Student: An arginine juts from a helix at this site on bacterial large ribosomal subunit protein uL11. The target sequence is: MAKKVIKEVKLQIPAGKANPAPPVGPALGQAGVNIMGFCKEFNARTADQAGLIIPVVITVFEDRSFTFITKTPPAAVLLKKAAKVEKGSGEPNKTKVASVTRAQVQEIAETKMPDLNAANVESAMLMVEGTARSMGITIQD

The starting nanobody is: QLQLVESGGGLVQAGGSMRLSCAASRNVANLRVGWHRQAPGKQRELVAKIFFFLITYADSVKGRFTISRDNTKNTVYLQMNSLKVEDTAVYYCAAVLKRTGESYWGQGTQVTVSS

Tutor: Every structure and effect on binding here comes from computation, not experiment. Numbering runs sequentially along each chain, not by an antibody scheme.

Student: What about R to F at position 99 and T to P at position 100, in the binder's CDR3 loop?

Tutor: The start has no reliable placement, so its contacts are unknown. The pair is predicted to be deleterious. The variant cannot be placed either, leaving the cause open.

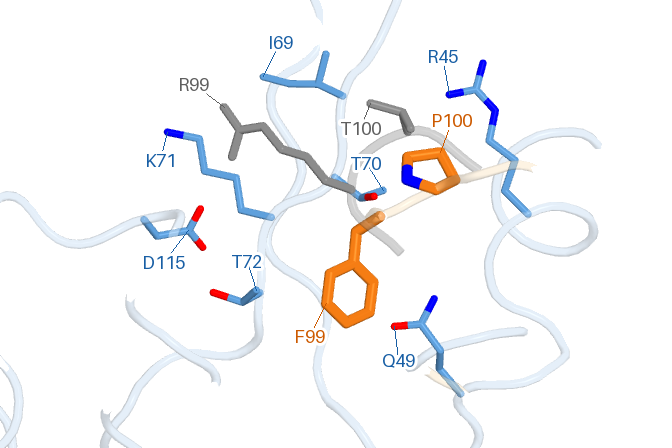
R to F at position 99 and T to P at position 100, with old side chains gray, new ones orange, and target residues including R45, T70 and D115 blue. The close-ups each come from a single predicted structure, whose polar contacts are dashed; the description keeps to bonds found in a majority of the models.

Student: And R to Y at position 99 alone?

Tutor: The arginine's partners are still unknown. The modelled interaction gets weaker, with no dependable structure to explain why. The start remains the running best.

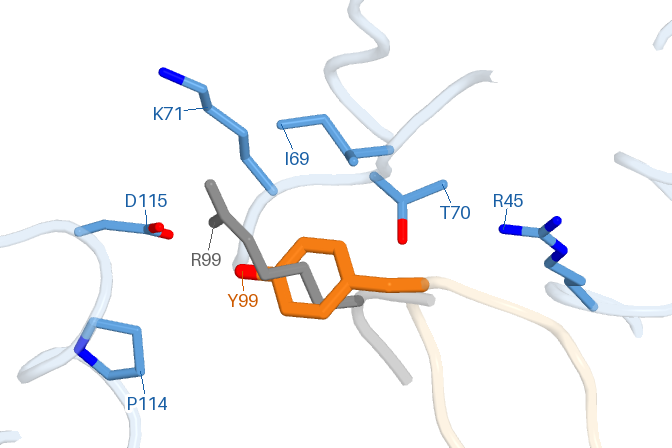
R to Y at position 99, with target I69, P114 and D115.

Student: Next come R to A at position 32, in CDR1, and V to M at position 96, in CDR3.

Tutor: Neither old residue has assignable contacts. This variant is more likely to bind, by the model, and becomes the running best. It has a credible pose, with A32 grazing target D48 and M96 lying against target R45, that helix arginine. Methionine's reach or alanine's smallness may help, but the round cannot separate them.

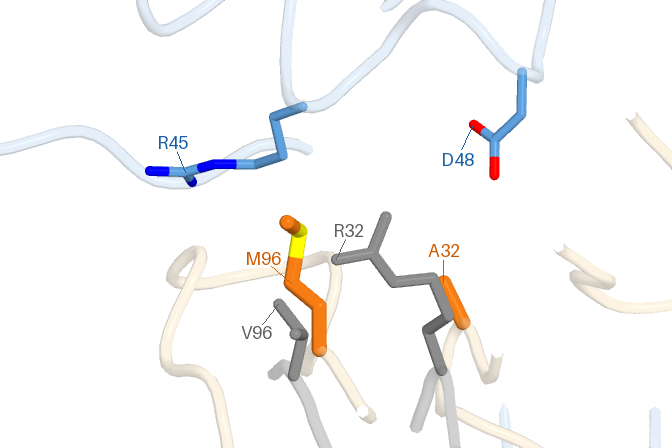
R to A at position 32 and V to M at position 96, with target R45 and D48.

Student: What does L to F at position 54, in CDR2, do?

Tutor: The leucine rests against target Q49. The swap is predicted to be beneficial and is kept. Phenylalanine meets both Q49 and L52 of the target, probably because its ring covers more surface.

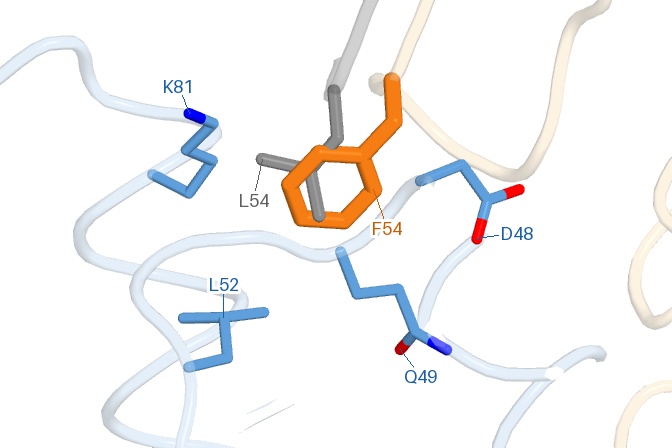
L to F at position 54, with target Q49 and L52.

Student: How about F to V at position 51, in CDR2, with K to F at position 98, in CDR3?

Tutor: F51 touches target Q49. K98 forms a salt bridge with target D48 and hydrogen bonds with target T70 and the backbone of target R45. The modelled interaction gets much weaker, so both stay. V51 only brushes target D48. F98 meets target Q49, T70 and T72 and keeps its backbone bond, but loses lysine's side-chain bonds, while nearby packing shifts. Either swap could be responsible.

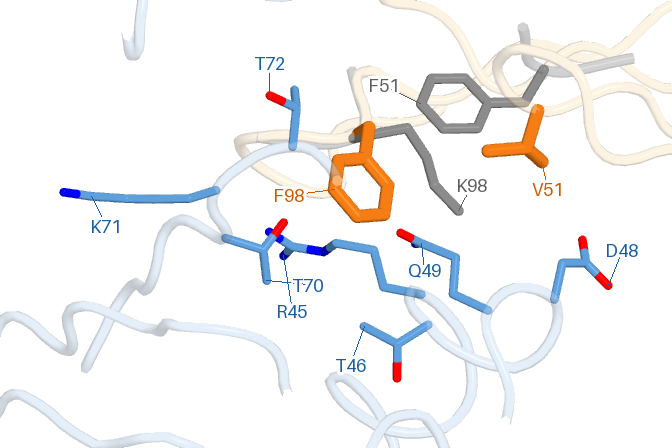
K to F at position 98 and F to V at position 51, with target R45, D48, Q49 and T70.

Student: What happens with R to Y at position 99 in this newer background?

Tutor: Here R99 lies against target I69 and P114, pairs its charge with target D115, and bonds through its backbone to target R45 and T70. By the model, the variant is far less likely to bind, and it is dropped. It has no trustworthy pose, though tyrosine's lack of positive charge is a plausible cause.

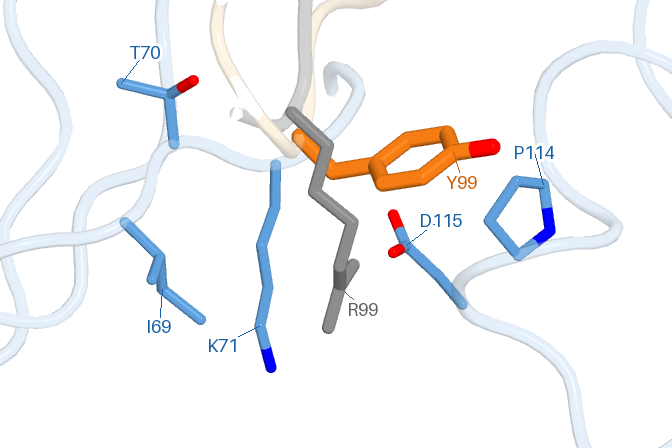
R to Y at position 99, with target I69, T70 and D115.

Student: And L to Y at position 31, in CDR1?

Tutor: The leucine has no consistent partner on the target. The modelled interaction gets stronger, and Y31 carries forward. It has no consistent partner either, although binder F54 gains contact with target D48, and binder N71 hydrogen bonds to target E107. The effect may be indirect.

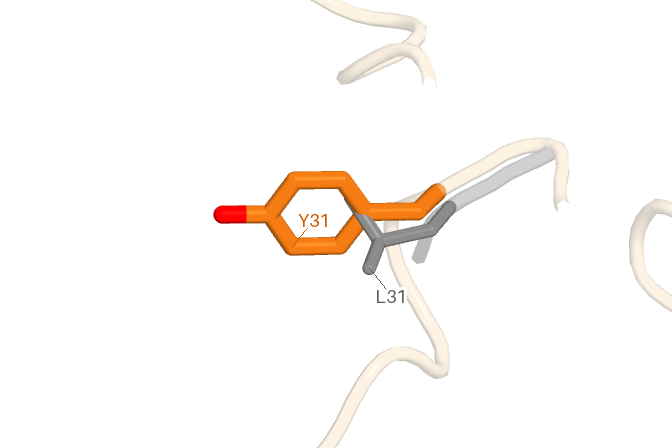
L to Y at position 31, with no target residue close enough to draw.

Student: What of F to L at position 52, in CDR2, with R to F at position 99?

Tutor: F52 sits against target L78, E107 and I108, while R99 holds the contacts just described. The pair is predicted to be strongly deleterious and is discarded. Binder L52 trades target I108 for T111. F99 keeps the backbone bonds but loses target I69, P114 and D115. That loss looks the likelier cause, though it is not isolated.

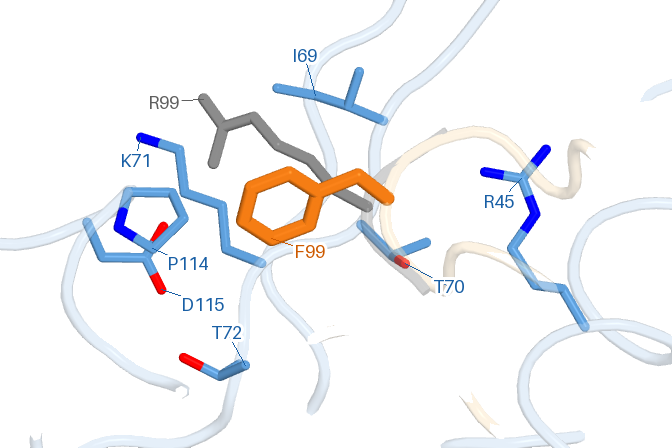
R to F at position 99, with target I69, P114 and D115.

Student: How does K to T at position 98 fare?

Tutor: The lysine links target R45, D48 and T70. With threonine the modelled interaction gets far weaker, so lysine stays. Only the backbone bond to target T70 survives, and binder F54 loses target D48 and Q49. This lone swap suggests that lysine's length and charge matter.

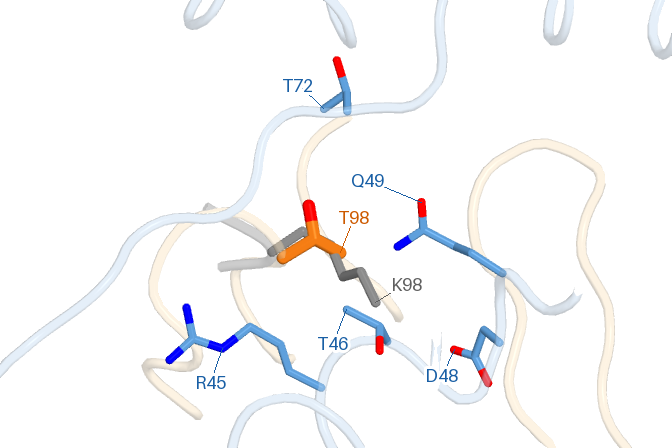
K to T at position 98, with target R45, D48 and Q49.

Student: And F to H at position 54?

Tutor: The phenylalanine now spans target D48, Q49, L52 and K81. Histidine leaves the design less likely to bind, by the model, and is not kept. It touches only target D48, perhaps because a smaller, more polar ring covers this patch poorly.

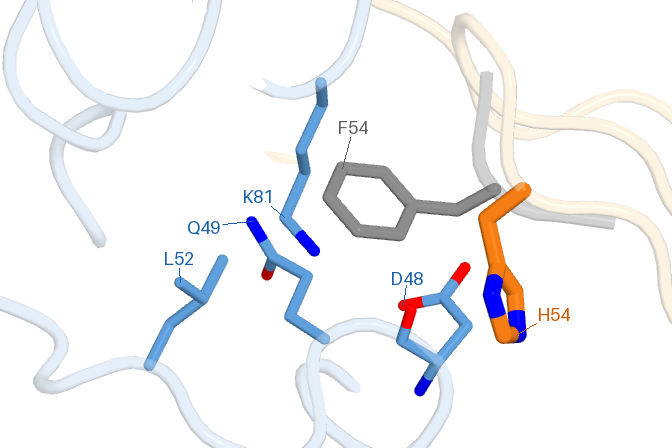
F to H at position 54, with target D48, Q49, L52 and K81.

Student: What about R to V at position 99?

Tutor: Arginine's side chain reaches target I69, P114 and D115. The swap is predicted to be highly deleterious, so arginine remains. Valine retains both backbone bonds and target I69, but misses P114 and D115. Backbone pairing apparently cannot make up for a long, charged side chain.

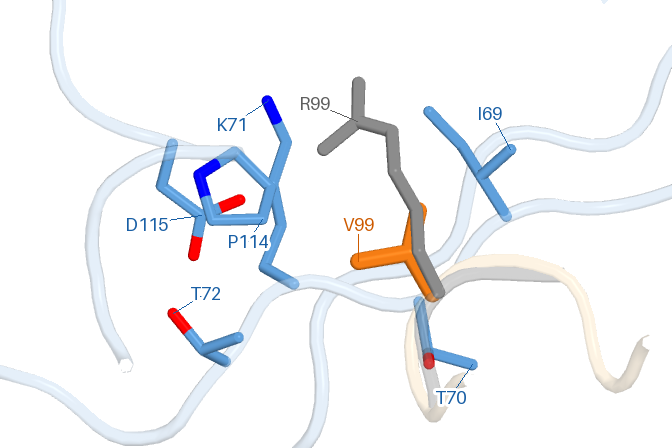
R to V at position 99, with target I69, P114 and D115.

Student: What follows from K to Y at position 49, in CDR2, with T to W at position 100?

Tutor: K49 leans on target D48, and the backbone of T100 bonds to target R45. Binding becomes much less likely, by the model, and the running best stands. Added bulk might interfere, but without a reliable pose that is a guess.

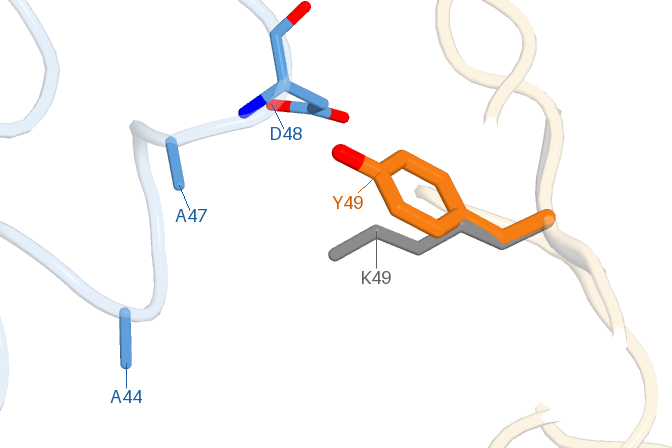
K to Y at position 49, laid onto the earlier design's pose, with target A44, A47 and D48.

Student: How about N to E at position 30, in CDR1, with F to L at position 52?

Tutor: N30 contacts target T111 and P114, and F52 contacts target L78, E107 and I108. Together the swaps are predicted to be beneficial, giving a new running best. E30 keeps only target P114, while binder L52 holds phenylalanine's partners and adds target T111. Leucine may fit these helices better, though neither swap earns the credit alone.

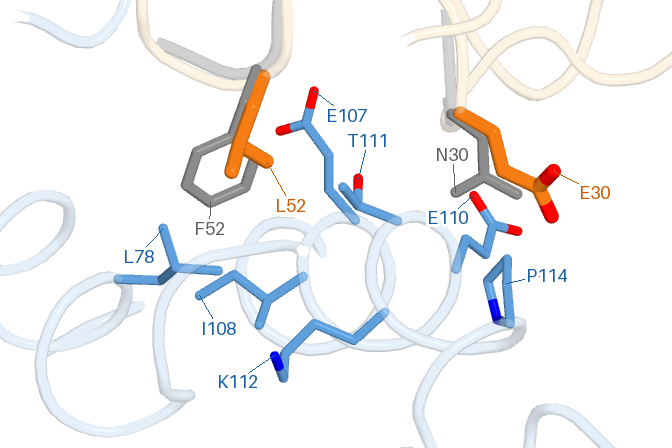
F to L at position 52 and N to E at position 30, with target L78, I108, T111 and P114.

Student: And L to K at position 52?

Tutor: That leucine nestles among target L78, E107, I108 and T111. The modelled interaction weakens sharply, so it stays. Lysine touches and hydrogen bonds to target T111 alone, while binder A29 and E30 lose their contacts. A charge probably suits this partly hydrophobic patch poorly.

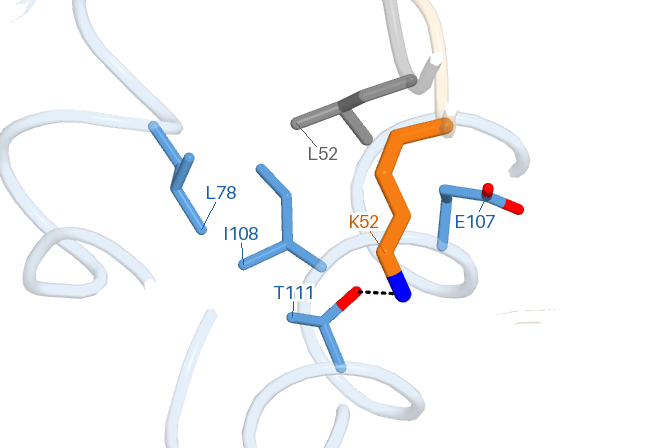
L to K at position 52, with target L78, E107, I108 and T111.

Student: What about M to E at position 96 with R to Q at position 99?

Tutor: M96 lies against target R45, and R99 reaches target I69, P114 and D115. The variant is far less likely to bind, by the model, and is set aside. E96 only skims target R45, and Q99 keeps just its backbone bonds. Either loss may outweigh a new salt bridge between binder K49 and target D48.

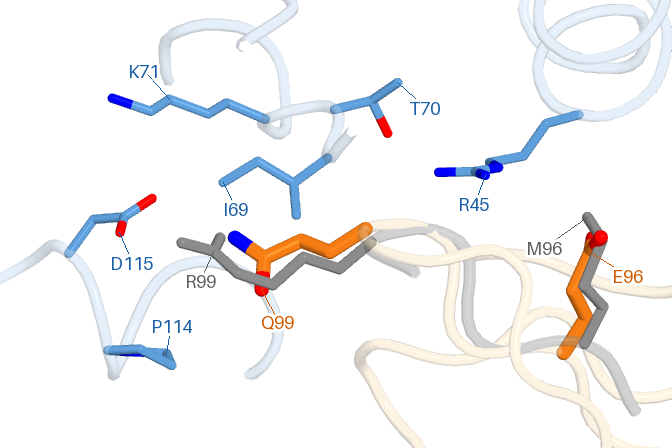
R to Q at position 99 and M to E at position 96, with target R45, P114 and D115.

Student: Which design comes out best overall?

Tutor: The one carrying E30, Y31, A32, L52, F54 and M96. It has a confidently predicted interface and is far more likely to bind than the start, by the model: QLQLVESGGGLVQAGGSMRLSCAASRNVAEYAVGWHRQAPGKQRELVAKIFLFFITYADSVKGRFTISRDNTKNTVYLQMNSLKVEDTAVYYCAAMLKRTGESYWGQGTQVTVSS

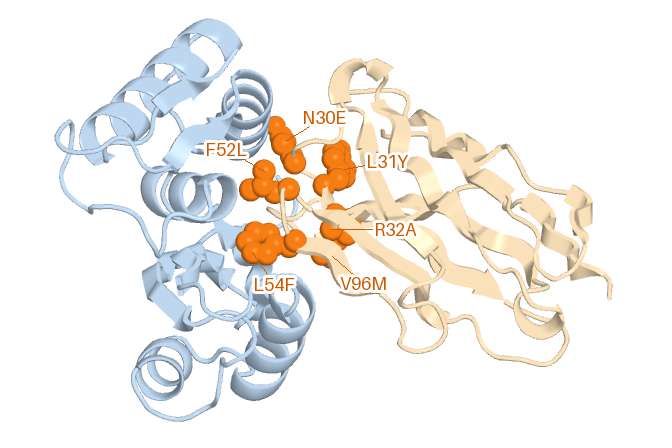
The final complex, with the target pale blue, the binder pale orange, and side chains that differ from the start as orange spheres.

Student: So what does this target want from a binder?

Tutor: The predictions favor long, positive side chains in CDR3, with K98 facing target D48 and R99 facing target D115, backed by main-chain bonds to target R45 and T70. In CDR2 they favor hydrophobic packing, with phenylalanine at 54 over target Q49 and L52, and a nonpolar residue at 52 against target L78 and I108.

Around these, binder F51 meets target Q49 and T111, F53 meets target K81, A82 and I108, A29 bonds to target T111, and framework R69 pairs with target E107. Binder M96, against target R45, is favored together with A32, and Y31 is favored without a steady contact. The predictions argue against uncharged replacements at 98 or 99, lysine at 52, and a smaller or more polar side chain at 54.